Student: What is the target, and where does the binder sit?

Tutor: It is phosphate propanoyltransferase. The site combines its N-terminal helix with neighboring loops and strands, and a helical minibinder lies against them.

Student: Here are the sequences.

Target: MPDRALVELITQRVVNRLTTDQACSGCALRTCDAGNRACDVVAQQQQIPVGVSARHAHVTQEHLEILYGAGHQLTVYAPLYQPEAFAANETLTVVGKRMRAIEAVRILGPVRDYSQVEVAQTEAIRLGLNPPIRDSGDLVGADPITLVGPAGSIYLPEGAICATRHIHMTPGDANALGIREDELLKVHFRGERALTFENVRPKIHEDYVLQMHLDTDDANAAGLKGGEPVEIVRDAG

Starting binder: MDEYDRMIEILKRKLAFLPEEIKRRIAEILEGNMTKEERLTFLMILFRVAMRLKNMGYKADDPKFKQGMEIAMDLFLEELAKR

Backbone model:
């Protein structure tokens, strides 16, 4: 694993070096001893982009080998926003209770210690499912679903969920934003389909990069294509 | 391919948008005598710095973006030399 302490140290030093230079650019005094609050506000602002998560699957190595053949390894189709995550070239067909299927469901890598399908509610209804809203990996009570690959199939009695709305962040990001792990956030999006989502969970881990994740139902409701800035709404009292 | 090799490959792809001058220096540093963990750490630093600069509104061709990436590489080499 990377040296996480060094990653954070250097990242913060770079940001500090650049924000100090930017804050002083054009400043007549050429010092920060003025305590200029406007400079501080401009230098510290960071945008959080939204990512739209289409239906996808995670698999264990054992299940991947059943689906794709012994010794098979996931191959990278495209890197994802989170550092070590990727969309694999490998896809699956998923089959629900009504023998309805969704083809070409992307596997996301790397392999995990559980197998899971994430769908939006619209897709769940088409599959004849009513999955619970869960964080990834929280599969107790998840809906049954069958995975089909070119070399075999697997029935998951607890495999399908709808994902929670969440924002990935590091502990340092959470601290800088004043966000507690047990706090539910409200997020506003502007535009023709402007709305505020509630019950957005902070997901805090040292390996994350700031990004909000929504499924396609939520994204469509708010008119989002991906990349739009997140506006966290704080209760003023 | 072991876990380190895969993560290094992914991070290299994530950094492919960088200007060629920066990518050339990244390649030169990666040719140095480093463990796989140090190589992964280096690339992770560059990726997180690049994402922070993007989130601060800098495009890859902005001189400030290039400056930030250069500072990151310099600081990494400085820390590597202490060990």
């Amino acid at each position: 694993m990377p040296d996480r302490a060094l990653v954070e140290l250097i990242t913060q030093r770079v940001v500090n070096r650049l924000t100090t230079d930017q804050a002083c650019s054009g400043c007549a005094l050429r010092t920060c001893d003025a305590g200029n609050r406007a400079c501080d506000v401009v230098a510290q602002q960071q945008q959080i982009p939204v990512g739209v998560s289409a239906r996808h699957a995670h698999v264990t190595q054992e299940h991947l080998e059943i689906l794709y053949g012994a010794g098979h390894q996931l191959t990278v189709y495209a890197p994802l926003y989170q550092p070590e995550a990727f969309a694999a070239n490998e896809t699956l067909t998923v089959v629900g209770k009504r023998m309805r299927a969704i083809e070409a469901v992307r596997i996301l890598g790397p392999v995990r210690d559980y197998s899971q399908v994430e769908v939006a509610q619209t897709e769940a209804i088409r599959l004849g499912l009513n999955p619970p809203i869960r964080d990834s990996g929280d599969l107790v009570g998840a809906d049954p679903i069958t995975l089909v690959g070119p070399a075999g199939s697997i029935y998951l009695p607890e495999g399908a969920i709808c994902a929670t709305r969440h924002i990935h962040m590091t502990p340092g990001d959470a601290n800088a934003l004043g966000i507690r792990e047990d706090e539910l956030l409200k997020v506003h999006f502007r535009g023709e389909r402007a709305l505020t989502f509630e019950n957005v969970r902070p997901k805090i881990h040292e390996d994350y990069v700031l990004q909000m994740h929504l499924d396609t139902d939520d994204a469509n409701a708010a008119g989002l294509k991906g990349g739009e800035p997140v506006e966290i709404v704080r209760d003023a009292g | 391919m072991d876990e380190y090799d895969r993560m290094i490959e992914i991070l290299k792809r994530k950094l492919a948008f960088l200007p060629e001058e920066i990518k050339r220096r990244i390649a030169e540093i990666l040719e140095g005598n480093m463990t796989k963990e140090e190589r992964l750490t280096f690339l992770m630093i560059l990726f997180r710095v690049a994402m922070r600069l993007k989130n601060m509104g800098y495009k890859a061709d902005d001189p400030k973006f290039k400056q930030g990436m250069e500072i990151a590489m310099d600081l990494f080499l400085e820390e590597l030399a202490k060990r």

How are mutations to the binder judged?

Tutor: Each round is compared with the baseline, the best design so far. All structures and outcomes come from a model's prediction of the interface, not from measurement.

Student: What happens in the first round, with Arg6→Gln, Glu37→Lys and Arg48→Lys?

Tutor: The variant is about level in silico, so the baseline stays. Gln6 adds a hydrogen bond to the backbone of target Leu74, Lys37 rests on target Asp3, and Lys48 bonds to the target backbone at Glu206 instead of Tyr208. Binder Arg83 loses its salt bridge, so gains and losses may cancel.

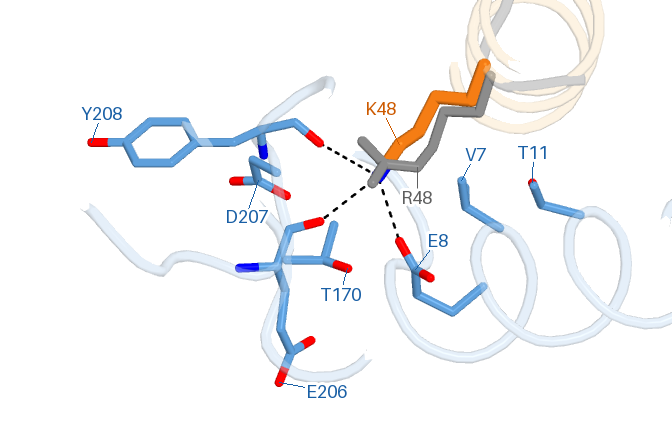
Arg48→Lys near target Val7, Glu206 and Tyr208, with the old side chain gray, the new one orange and target residues blue. These views use one predicted model apiece and draw its polar contacts as dashes; the discussion ignores those that don't recur across predictions.

Student: How about Arg13→Tyr, Ile45→His and Ala72→Ile?

Tutor: That set underperforms badly in silico, and the model cannot place the binder reliably. Binder Arg13 normally bonds to the backbone of target Tyr77, while Ile45 covers target Val7 and Ile10. Polar histidine may suit that greasy surface poorly, but any of the three could be responsible.

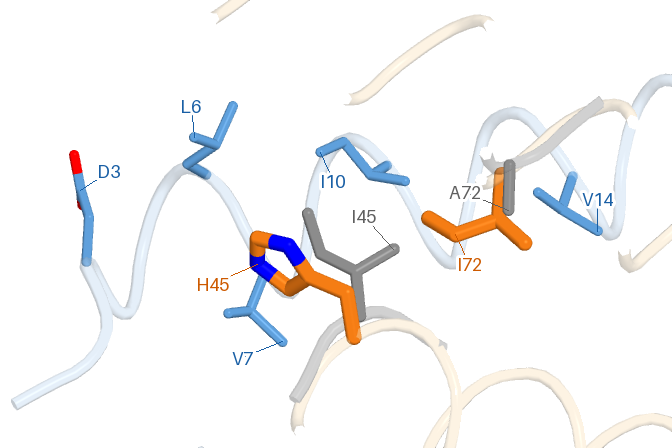
Ile45→His and Ala72→Ile near target Leu6, Val7, Ile10 and Val14.

Student: And Arg48→Leu, Gly68→Met and Ile71→Trp?

Tutor: These also underperform by a wide margin in silico, with no dependable binding position. Leucine cannot make Arg48's hydrogen bond to the target backbone, and the larger residues at 68 and 71 may crowd the target helix around Val14.

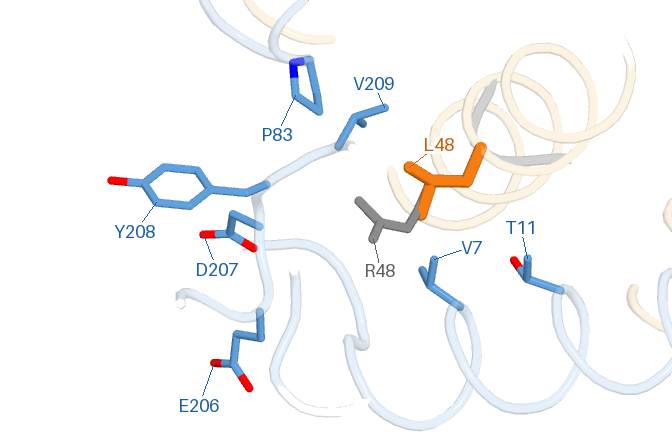
Arg48→Leu, laid onto the earlier design's pose, near target Val7, Asp207 and Tyr208.

Student: What do Arg52→Lys, Asn55→Gln and Ile71→Leu do?

Tutor: Together they outperform the baseline in silico and replace it. Lys52, on the binder's third helix, trades a hydrogen bond with target Gln46 for a salt bridge with target Asp173. The longer Gln55 keeps the backbone bond to target Gln47 and reaches target Leu210, while Leu71 still covers target Val14 and Arg17. The charge pair may help, but the credit cannot be divided.

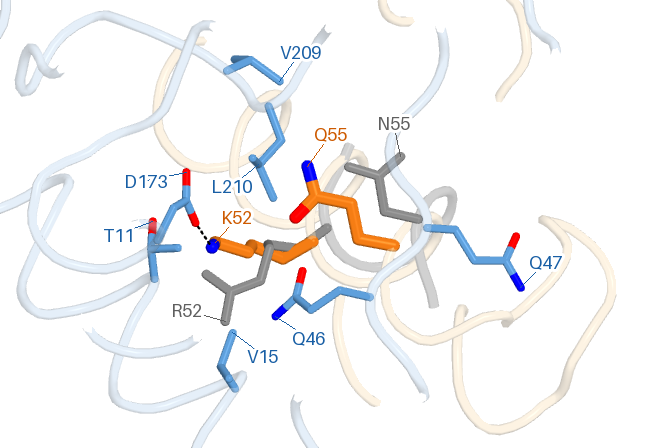
Asn55→Gln and Arg52→Lys near target Gln46, Gln47, Asp173 and Leu210.

Student: What about Glu3→Gln, Arg48→His and Leu53→Gln?

Tutor: The variant underperforms in silico. Gln3 finds no lasting partner, and Gln53 settles on target Leu18. His48 still touches target Val7 but loses arginine's bonds to the target backbone from Glu206 to Tyr208, probably because it is too short.

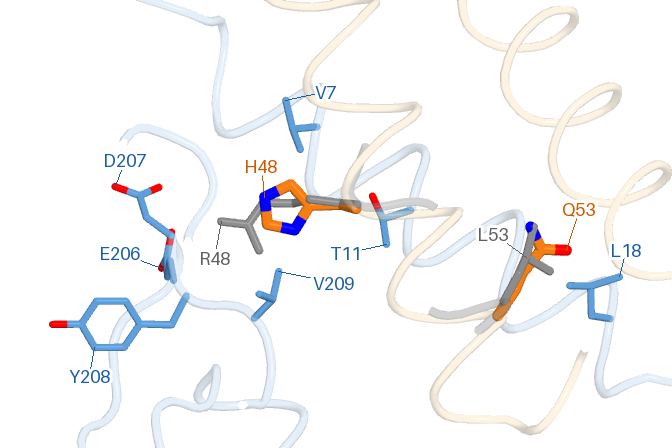
Arg48→His and Leu53→Gln near target Val7, Leu18 and Glu206 to Tyr208.

Student: And Ile10→Leu alone?

Tutor: It outperforms in silico and joins the baseline. This position on the binder's first helix meets target Val76, Pro79 and Phe86 both before and after, so the contacts do not explain the gain. Leucine may fit that hydrophobic patch better, and it generally favors helices more than isoleucine does.

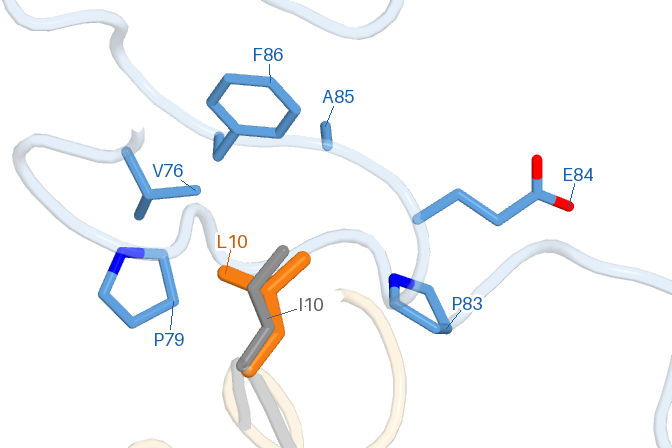
Ile10→Leu beside target Val76, Pro79 and Phe86.

Student: How do Lys52→Arg, Gln55→Ser and Phe76→Tyr fare?

Tutor: They underperform heavily in silico. Arg52 keeps the salt bridge to target Asp173, so that pairing alone does not secure a good outcome. Little Ser55 retains the backbone bond but no longer reaches target Leu210. Tyr76 presses on target Leu6 and Ile10, where its hydroxyl may be unwelcome.

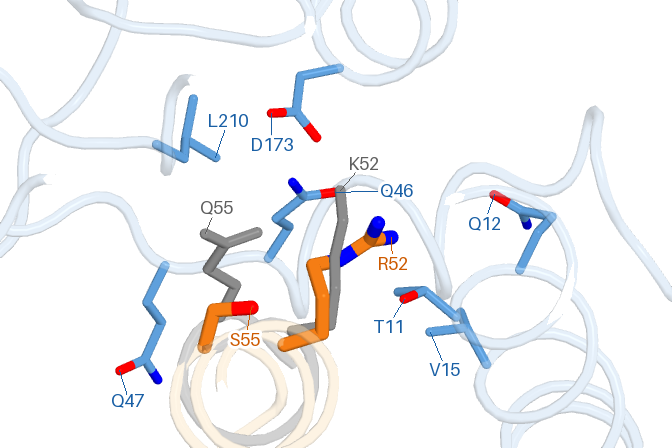
Lys52→Arg and Gln55→Ser near target Gln47, Asp173 and Leu210.

Student: What comes of Tyr4→Val, Met44→Phe and Gly68→Met?

Tutor: In silico, that combination underperforms sharply. Val4 gives up tyrosine's hydrogen bond and most of its contact with target Met1. Rigid Phe44 keeps methionine's partners, target Pro2, Val7 and Pro83. Met68 adds contact with target Val14, Arg17 and Leu18, yet binder Val49 leaves target Thr11, so the extra bulk may disturb the fit.

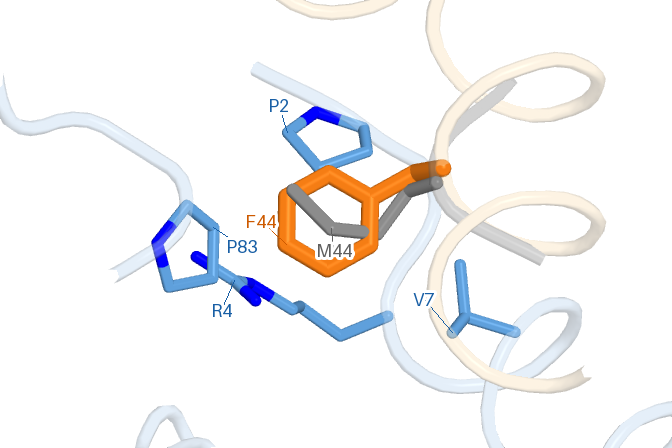
Met44→Phe among target Pro2, Val7 and Pro83.

Student: What does Arg48→Lys do by itself?

Tutor: It underperforms the baseline in silico. Lysine keeps the charge and the contact with target Val7, but bonds to the target backbone at Glu206 and Tyr208 instead of Asp207 and Tyr208. Arginine's broad, flat guanidinium group may match this loop's carbonyls better. The first round combined this mutation with others on a different baseline, which could have masked a cost.

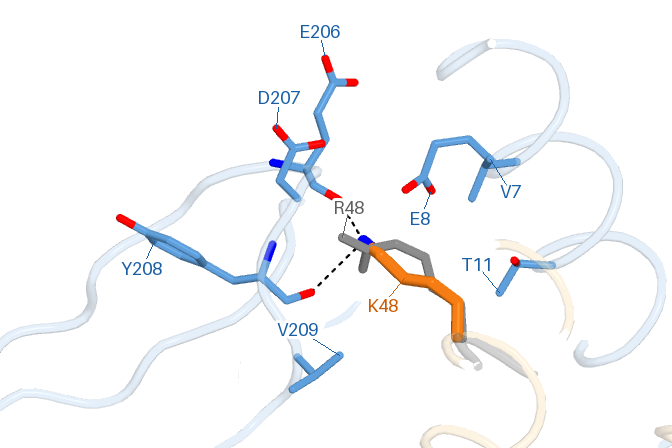
Arg48→Lys near target Val7, Glu206, Asp207 and Tyr208.

Student: And Met51→Gln, Lys52→Arg and Tyr58→Asp?

Tutor: The result underperforms by a long way in silico. Gln51 hydrogen-bonds to target Tyr81, but puts a polar amide where methionine lay against that ring and target Val209. Arg52 lacks the salt bridge to target Asp173 this time, and Asp58 has no regular partner. Either of the first two changes could be costly.

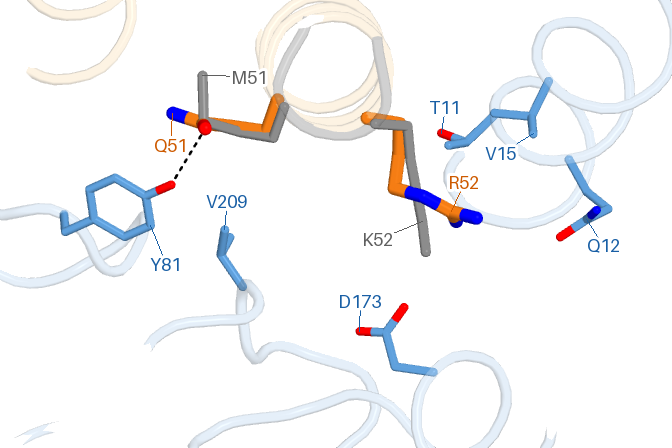
Lys52→Arg and Met51→Gln near target Tyr81, Asp173 and Val209.

Student: What about Tyr4→Trp, Tyr58→Thr and Leu75→Glu?

Tutor: The variant roughly ties in silico and is not kept. Trp4 lies on target Met1 without tyrosine's hydrogen bond, and Thr58 gives up only a faint contact. Glu75 still touches target Ile10 and forms a salt bridge with target Arg13, which may offset its poorer hydrophobic character.

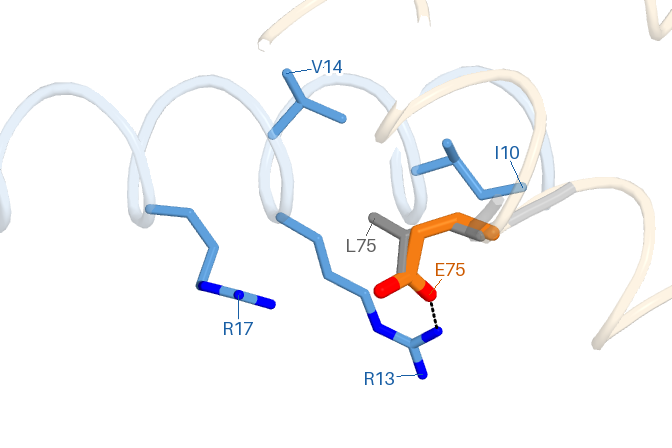
Leu75→Glu beside target Ile10 and Arg13.

Student: How about Glu37→Arg, Phe47→His and Leu75→Ile?

Tutor: Those underperform severely in silico, even though Arg37 gains a bond to the backbone of target Met1. Ile75 keeps leucine's partners. His47 stays on target Pro83 but loses target Val209, so a smaller, more polar ring may cover this patch less well.

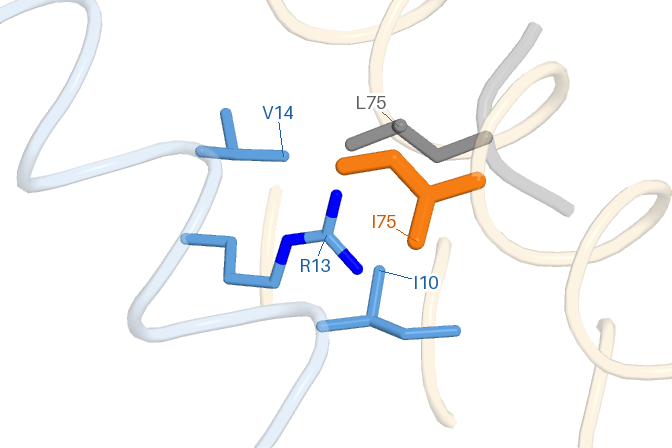
Leu75→Ile near target Ile10, Arg13 and Val14.

Student: And Leu40→Trp, Leu71→Tyr and Arg83→Val?

Tutor: This trio underperforms in silico. The aromatic residues gain no new partners: Trp40 remains on target Met1 and Pro2, and Tyr71 on target Val14 and Arg17. Binder Tyr4 and Met44 lose some packing at the target's N-terminus, hinting at crowding. Val83 drops a marginal contact with target Asp3.

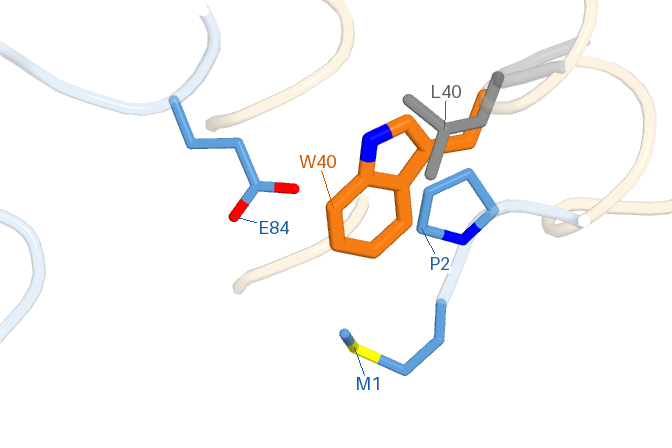
Leu40→Trp beside target Met1 and Pro2.

Student: What does Tyr58→Phe do?

Tutor: It makes no real difference in silico, and the baseline stands. Either ring on this binder loop only grazes target Gln22, so the hydroxyl appears to matter little.

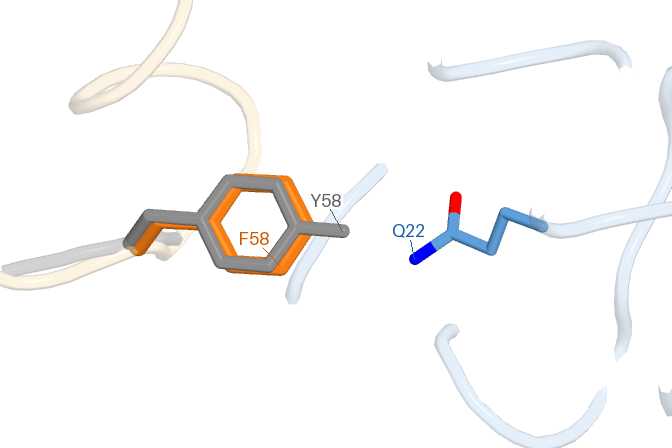
Tyr58→Phe near target Gln22.

Student: What happens with Arg6→Gln, Phe47→Tyr and Gln67→Glu?

Tutor: The variant outperforms in silico and becomes the baseline. Gln6 leaves target Phe86 but bonds to the backbone of target Leu74. Tyr47 loses target Val209, keeps its ring on target Pro83 and adds a bond to the backbone of target Tyr81. Glu67 stays on target Leu18, near the like charge of target Asp21. The new bonds are plausible contributors, though Gln6 made its bond in the first round with no net gain.

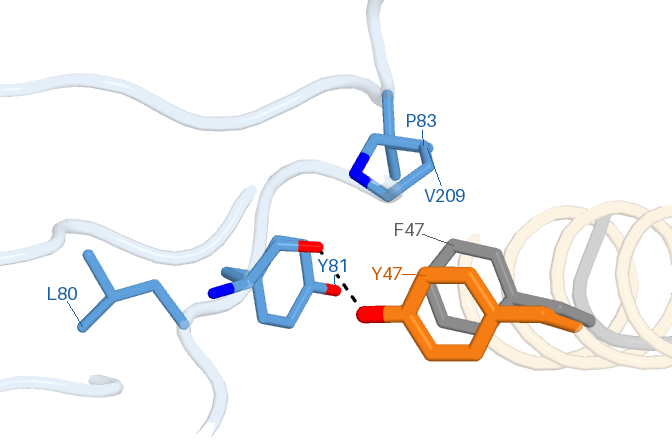
Phe47→Tyr near target Tyr81, Pro83 and Val209.

Student: And Met44→Asn, Ile45→Val and Glu79→Tyr?

Tutor: They underperform dramatically in silico. Short, polar Asn44 loses target Val7 and Pro83, keeping only Pro2. Val45 meets target Val7 and Ile10 as isoleucine did, but with less bulk, and Tyr79 stays on target Leu6. Thinner hydrophobic packing is a likely cause, though no mutation is isolated.

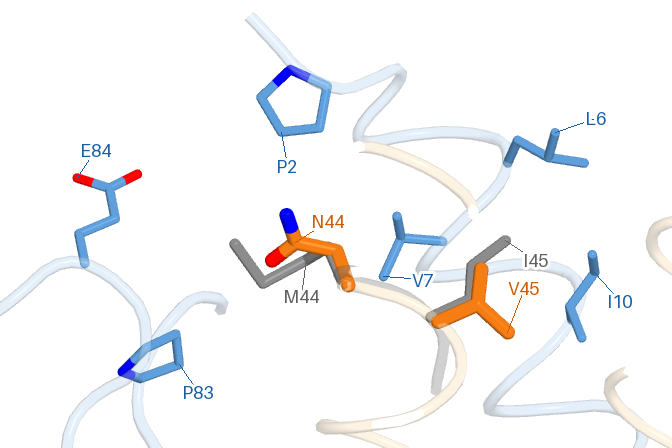
Met44→Asn and Ile45→Val near target Pro2, Val7, Ile10 and Pro83.

Student: Which design is best overall?

Tutor: The one carrying Arg6→Gln, Ile10→Leu, Phe47→Tyr, Arg52→Lys, Asn55→Gln, Gln67→Glu and Ile71→Leu. It far outperforms the start in silico, and its interface is predicted with confidence.

Final binder: MDEYDQMIELLKRKLAFLPEEIKRRIAEILEGNMTKEERLTFLMILYRVAMKLKQMGYKADDPKFKEGMELAMDLFLEELAKR

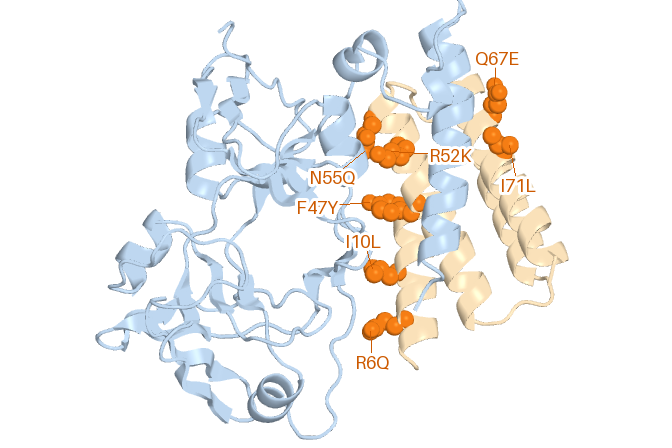
The final complex, with the target pale blue, the binder pale orange and side chains that differ from the start as orange spheres.

Student: So what does this target want from a binder?

Tutor: The predictions favor medium-sized hydrophobic side chains along the target's N-terminal helix, at binder Met44, Ile45, Val49 and Leu71. They also favor binder Leu10 on target Val76, Pro79 and Phe86, and binder Met51 on target Tyr81 and Val209.

Around that packing, they favor polar groups that reach exposed target backbone: Arg48 at Glu206 to Tyr208, Tyr47 at Tyr81 and Gln6 at Leu74. Binder Lys52 and Gln55 serve the region around target Asp173 and Leu210. Only the preferences for Leu10 and Arg48 rest on single mutations, while binder position 58 looks tolerant.

The predictions argue against replacing Arg48, even with lysine. More tentatively, since these changes come in groups, they disfavor polar residues at binder positions 44, 45 and 51, and extra bulk at 40, 68 and 71.